Student: The target is an SH3 domain-containing protein from Sphingomonas daechungensis.

Target sequence: MLLVDDRALVDFGGGEGKDAFRSAWELGSAGQSKVWDELKEALSLGCALRESVAVAPSFPSQLDPDADMFESALAVHPGALVRDKDGKALGKLDWEVVTVIELPEQGDARIKLADGREAYVAPGDLRSAADYRLTMERKSGAWKITAFVAGD

Starting minibinder: QSFSELLALFRKVFGSKSEAARFLVEEGIELVEEMQKEGKSEEEIEKTISTIIEAIELLMKIDKALQ

The predicted pose of the binder on its target:
């Protein structure tokens, strides 16, 4: 979650995967352990392939063309409970992309469901489309890690 | 000590699977070595090794699917 972390965005872009990845290690061993947790999570959420570029998770590359990645999130826990403003259960999300209207510092995230209704869900059940994404590029016959970035 | 032997085996088993896997193996080894220098507990280091292995295994599944 480096995009939403009080620290700065960790940017692996542009350079060789090794150099970009190593810049995140300047956070010390505790920070590096968090990067590995993020990498494991990103790699567990599918991979999208387009020509010679592969990106994990897959869902940010598969958003509707007019969707804002900073307002899009995947429900990453099966059965994520959604409620209305009064706390009444509206149903459950099952690996669905929703629009995030508001992410408060405390309490539930306010989201828009596919049918247009507003709802509330635990923020821990959502993964932002702008969260960490691992990019690999096929170069000289081999897949290389070229980025692990949050944000755009 | 025992981590040195584990890391050598880790490099041998995972480091030859693909260029991306080799990259992650070397970064993971560096982290474990730094944790050892910092005096982290064996439990903390073992948990970190488990996370690294899981991430590399996931990468290898993706790499296999990419051919």
């Amino acid at each position: 979650m480096l995009l939403v972390d009080d620290r700065a965005l960790v940017d692996f872009g542009g350079g060789e995967g090794k150099d970009a990845f190593r810049s995140a290690w300047e956070l010390g061993s505790a920070g590096q352990s968090k990067v590995w947790d993020e990498l494991k999570e990103a790699l567990s959420l599918g991979c999208a392939l387009r020509e010679s570029v592969a990106v994990a998770p897959s869902f940010p590359s598969q958003l509707d063309p007019d969707a804002d990645m900073f307002e899009s999130a995947l429900a990453v826990h099966p059965g994520a409970l959604v409620r209305d403003k009064d706390g009444k259960a509206l149903g459950k999300l099952d690996w669905e992309v929703v629009t995030v209207i508001e992410l408060p510092e405390q309490g539930d995230a306010r989201i828009k469901l596919a049918d247009g209704r507003e709802a509330y869900v635990a923020p821990g059940d959502l993964r932002s489309a702008a969260d960490y994404r691992l990019t690999m590029e096929r170069k000289s016959g081999a897949w290389k890690i070229t980025a692990f970035v949050a944000g755009d | 000590q025992s981590f040195s032997e584990l890391l050598a085996l880790f490099r041998k088993v995972f480091g030859s699977k693909s260029e991306a896997a080799r990259f992650l193996v070397e970064e993971g080894i560096e982290l474990v070595e730094e944790m050892q220098k910092e005096g982290k507990s064996e439990e903390e280091i073992e948990k970190t090794i488990s996370t690294i292995i899981e991430a590399i295994e996931l990468l290898m599944k993706i790499d296999k699917a990419l051919q």

Tutor: All structures and binding outcomes here are computational estimates, and none has been measured.

Student: What does the substitution L24D do to the binder?

Tutor: L24, in helix 2, rests against target W36, L39 and I145. Replacing it is predicted to be strongly deleterious. No reliable pose emerges, probably because a carboxylate gives up water here without gaining a partner among those hydrophobic side chains. The start remains our reference.

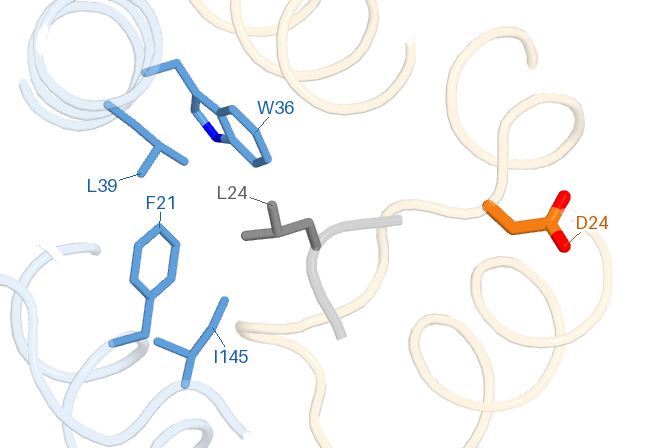
L24D overlaid on the earlier pose near target W36, L39 and I145, with the old side chain gray, the new orange and target residues blue. Here and below, any dashes link polar atoms that lie close in one sampled model; the discussion ignores those that don't recur across predictions.

Student: What about E27R, E54R and L66K together?

Tutor: Binder E27 touches target F21 and forms a salt bridge with R22. In helix 3, E54 pairs with target K40, and L66 meets target L49, A54 and W143. The trio is predicted to weaken binding severely, leaving the pose uncertain. Two charge attractions could become repulsions while a hydrophobic contact acquires a charge, but their shares cannot be separated.

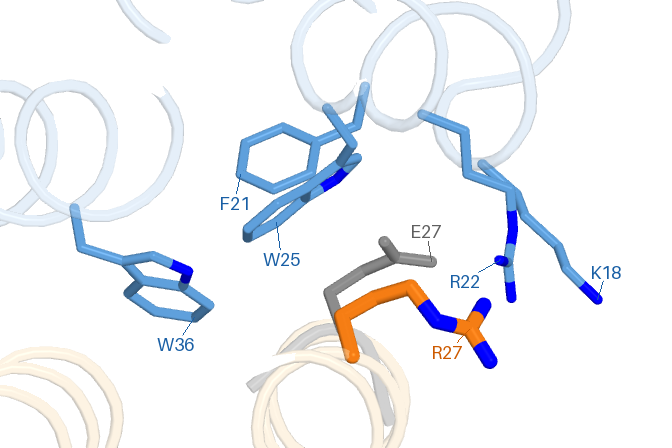
E27R placed on the earlier pose beside target F21 and R22.

Student: And E19Q with L58V?

Tutor: Binder E19 only grazes target A142, W143 and K144, whereas L58 lies against target K40, L43 and S44. This step is predicted to be very harmful, with no dependable pose. Shorter, beta-branched valine may reach less far and suit the helix less well, though neither substitution is isolated.

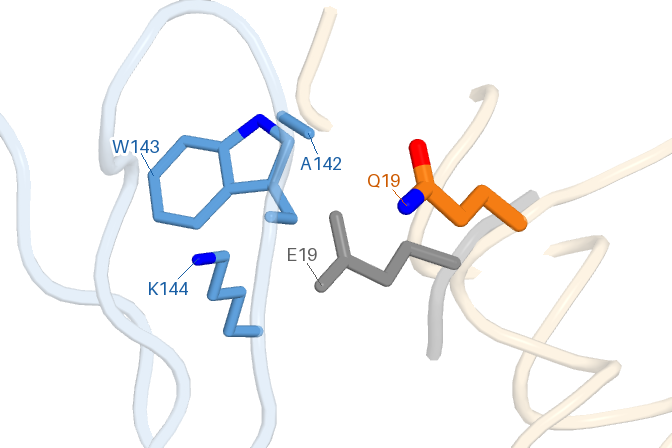
E19Q overlaid on the earlier pose near target A142, W143 and K144.

Student: Suppose that lightly engaged glutamate changes alone, as E19D?

Tutor: That is predicted to be neutral. D19 forms a salt bridge with target K144, but a pair at the edge may gain little over contact with water. The reference stays.

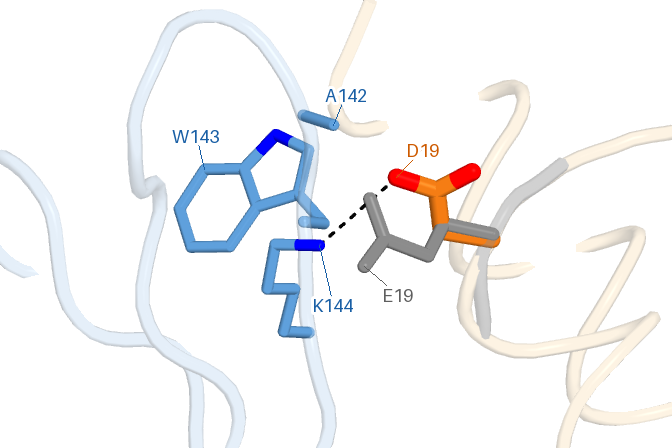
E19D with target A142, W143 and K144.

Student: How does L31Y fare?

Tutor: Binder L31, in helix 2, touches target S29 and Q32. Tyrosine is predicted to strengthen binding, and this becomes the reference. Y31 reaches target W25, S33, V35 and W36, and binder E27 now meets W36 too, although binder E38 loses its hydrogen bond to target S29. The broad ring probably fits the tryptophan region better than leucine does.

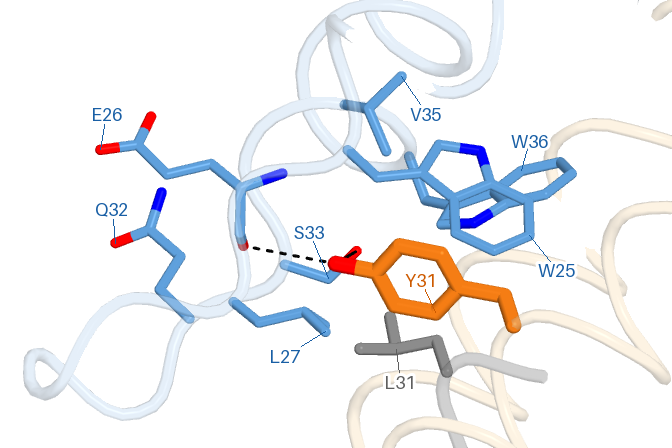
L31Y among target W25, S33, V35 and W36.

Student: What if Y31N replaces that ring?

Tutor: Giving up those four contacts is predicted to be deleterious. N31 hydrogen-bonds to target W36, while binder L24 and A55 lose touch with target L39. One polar link apparently cannot replace the ring's surface, so tyrosine stays.

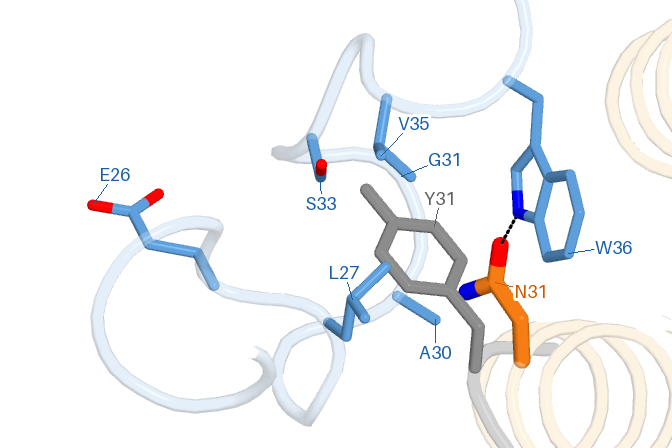
Y31N near target S33, V35 and W36.

Student: What happens with E30Q plus A55E?

Tutor: Binder E30 forms a salt bridge with target R22, and A55 sits against target L39 and K40. The pair is predicted to weaken binding greatly, and no trustworthy pose results. Either the lost bridge or a bulky charge in alanine's place could be responsible.

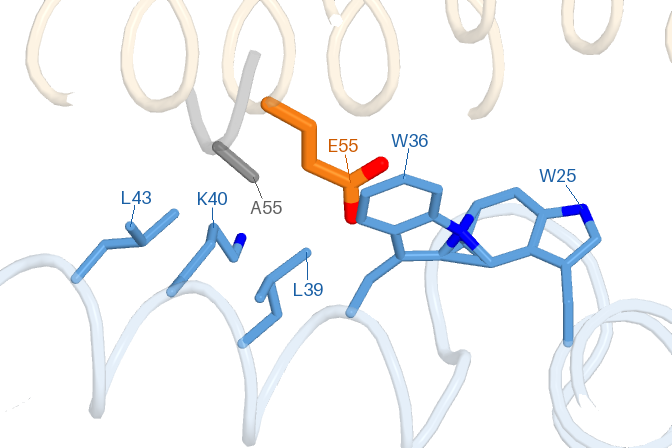
A55E near target W36, L39, K40 and L43.

Student: Then what does E30Q alone do to the R22 pairing?

Tutor: It is predicted to be harmless, and the reference is unchanged. Q30 hydrogen-bonds to target R22, so the charge seems dispensable. That implicates A55E in the previous step, plausibly through crowding and burying an acid beside target L39.

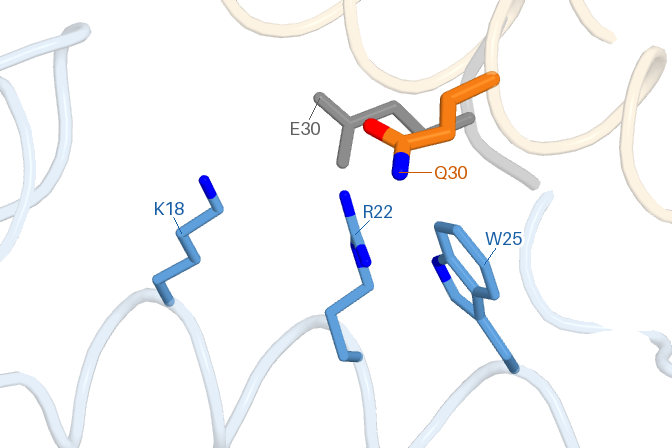
E30Q beside target R22.

Student: How about E27L, E30P and L66K?

Tutor: Both binder glutamates pair with target R22, E27 also touches target F21, W25 and W36, and L66 meets target L49, A54 and W143. The combination is predicted to be highly deleterious. Binder L27 and K66 keep those neighbors, but both salt bridges vanish and P30 has no lasting contact. Proline may distort helix 2, and lysine may sit poorly in the hydrophobic patch.

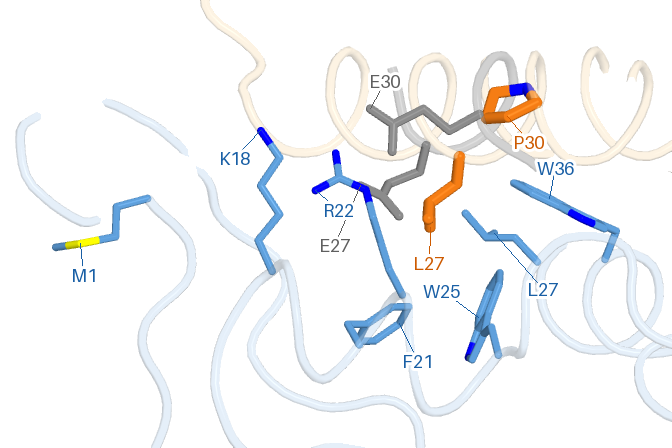
E27L and E30P near target F21, R22, W25 and W36.

Student: Does E44S matter?

Tutor: Binder E44, in helix 3, only brushes target G31. The substitution is predicted to be neutral and is not kept. S44 makes no sustained contact, and binder Y31 loses target W25 at no evident cost. Position 44 seems peripheral.

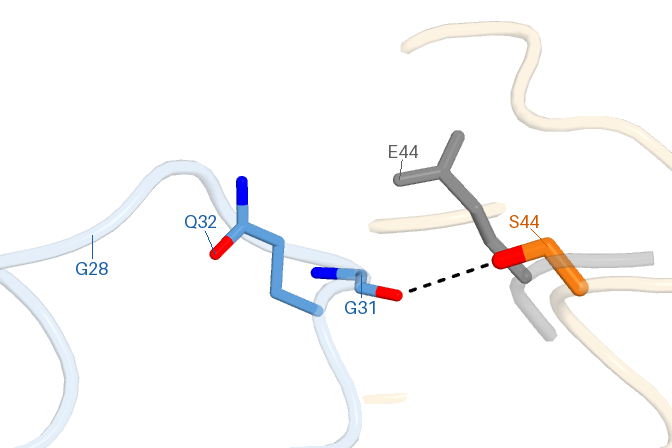
E44S near target G28, G31 and Q32.

Student: What about T51F with L58E?

Tutor: Binder T51 meets target W36, D37 and K40, and L58 meets target L43 and S44. Together the substitutions are predicted to be very harmful. F51 retains W36 and D37, E58 retains both neighbors, and several helix 2 contacts disappear. The ring may be too bulky, or the acid unsuited to target L43. Both replacements of L58 accompany large predicted losses, though neither comes alone.

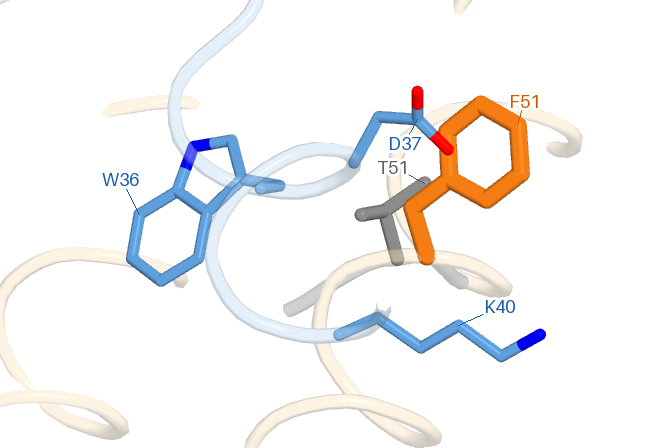
T51F beside target W36, D37 and K40.

Student: And E26Q with E27L?

Tutor: Binder E26 has no regular partner, while E27 touches target F21, W25 and W36 and pairs with R22. Predicted binding is essentially unchanged, so the reference stands. Q26 meets target V4 and L9, and binder L27 keeps F21 and W36. The salt bridge thus seems replaceable, casting more suspicion on E30P or L66K in the earlier trio.

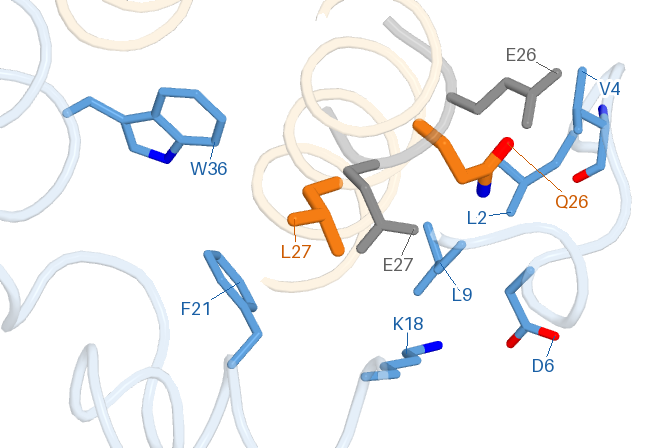
E27L and E26Q with target V4, L9, F21 and W36.

Student: What do A20G and Y31L do?

Tutor: Binder A20 touches target I145, and Y31 lies against target W25, S33, V35 and W36. This step is predicted to weaken binding. The pose shifts: L31 returns to target S29 and Q32, G20 makes a backbone hydrogen bond with target L2, and binder F23 and L24 leave I145. Losing the ring fits the earlier results, though flexible glycine may contribute.

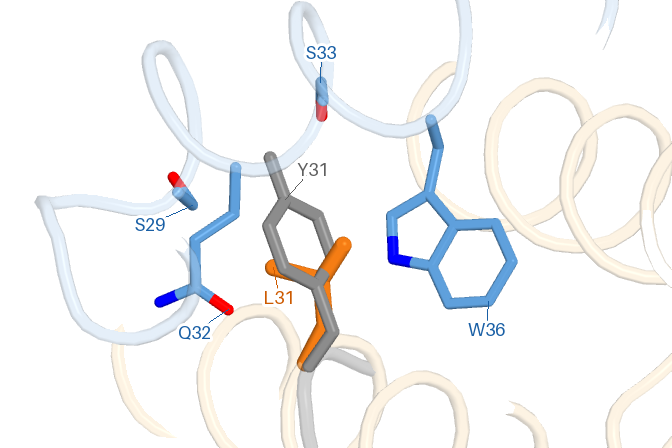
Y31L near target S29, Q32, S33 and W36, with the old binder laid onto the new pose.

Student: What if F23L, L24E and G28D come together?

Tutor: Binder F23 contacts target L3, V4, F21 and I145, L24 contacts target W36, L39 and I145, and G28 skims W36. The set is predicted to be severely deleterious, and its pose is unresolved. An acid at 24 echoes L24D, although the lost ring and second new charge could also hurt.

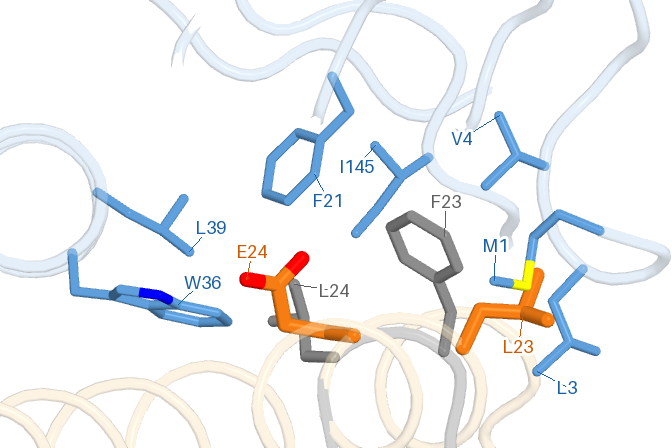
L24E and F23L overlaid on the earlier pose near target F21, W36, L39 and I145.

Student: How do A20P, E38K and D63L fare?

Tutor: Binder A20 touches target I145, while E38 and D63 make only glancing contact with target L27 and W143, respectively. The step is predicted to be beneficial, and all three enter the reference. P20 meets target M136, W143 and I145, L63 meets M136 and W143, and K38 has no stable partner. Fuller hydrophobic coverage is a likely reason, though no substitution earns individual credit. Proline may be tolerated because it sits near the start of helix 2, where a backbone NH is less needed.

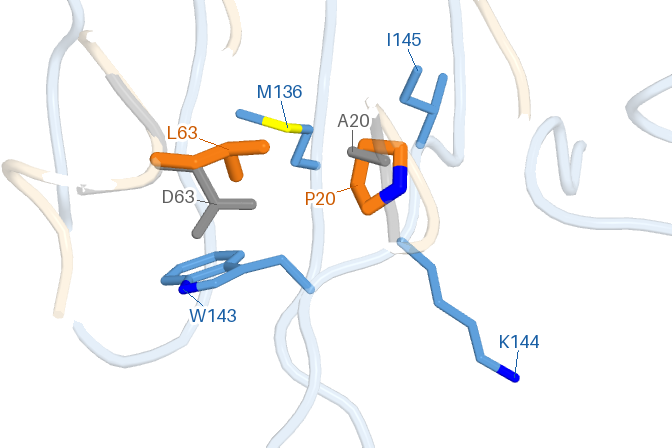
A20P and D63L with target M136, W143, K144 and I145.

Student: What about E27Q and I49A?

Tutor: Binder E27 lies among target F21, R22, W25 and W36, with its salt bridge to R22. I49 has no persistent target contact. The pair is predicted to be helpful and is carried forward. Q27 hydrogen-bonds to R22 and touches target L27 and W36, while binder Y31 gains hydrogen bonds to the backbone of target G31 and S33. A neutral amide may suit this partly hydrophobic spot, but A49, still without contacts, could act indirectly.

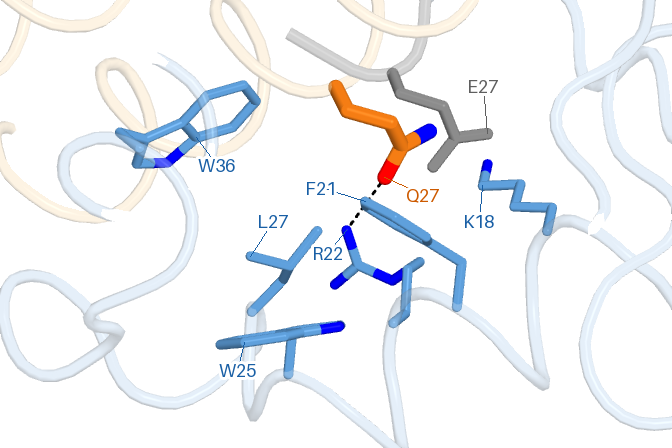
E27Q among target R22, L27 and W36.

Student: What does P20K do?

Tutor: Binder P20 now nestles against target M136, W143, K144 and I145. Lysine is predicted to weaken binding sharply. K20 touches only target M1, and binder L24 and L59 lose target L39 and M136, respectively. A long, charged chain probably fits poorly on a hydrophobic patch beside target K144, so proline stays.

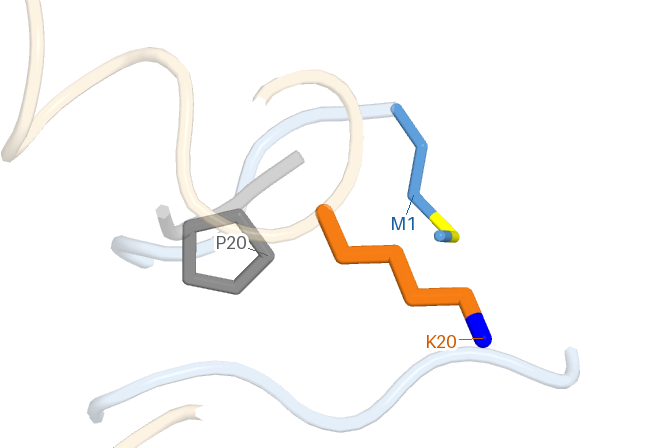
P20K near target M1, with the old binder laid onto the new pose.

Student: And E19R, E44D and L59V?

Tutor: Binder E19 grazes target W143 and K144, E44 has no steady partner, and L59 contacts target L43 and M136. These are predicted to be strongly harmful together. R19 touches target A142 but brings its positive charge close to K144, V59 loses M136, and D44 stays unengaged. Repulsion and shorter reach are both plausible causes.

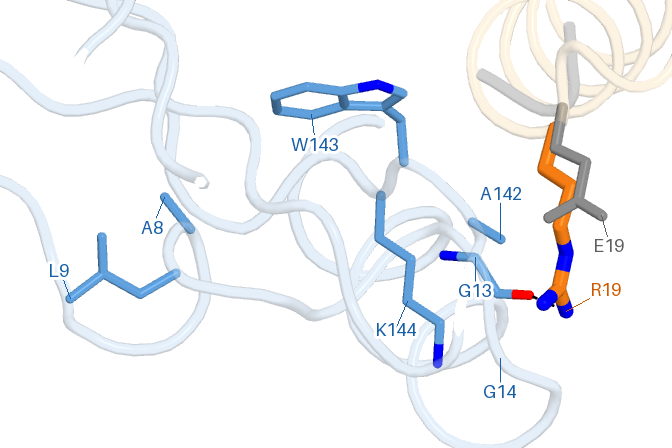
E19R near target A142, W143 and K144.

Student: Which design comes out best overall?

Tutor: The one carrying A20P, E27Q, L31Y, E38K, I49A and D63L. It has a confidently modelled interface and is predicted to bind far better than the start.

Final sequence: QSFSELLALFRKVFGSKSEPARFLVEQGIEYVEEMQKKGKSEEEIEKTASTIIEAIELLMKILKALQ

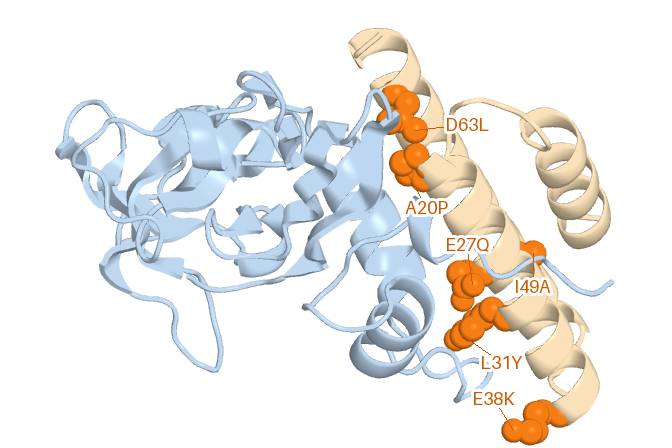
The final complex, with the target pale blue, the binder pale orange and side chains differing from the start as orange spheres.

Student: So what does this target want from a binder?

Tutor: The predictions favor broad hydrophobic coverage from helices 2 and 3. Binder F23 meets target F21, L24 meets L39 and I145, and L58, L59 and I62 surround target L43. Binder P20, L63 and L66 gather around target W143. Position 31 favors tyrosine, whose ring meets target W36 and whose polar groups can bond to nearby backbone, while position 55 seems to need something small and uncharged.

At the polar margin, binder Q27 and E30 engage target R22, and E54 pairs with target K40. Glutamine serves at 27 or 30, and the extra salt bridge at 19 brings no predicted gain.

The clearest things to avoid are an acid at 24 or 55, lysine at 20 and asparagine at 31. With less certainty, since they appear only in combinations, the predictions also disfavor arginine facing the target's basic residues, proline at 30, valine at 58 or 59, and charges at 58 or 66.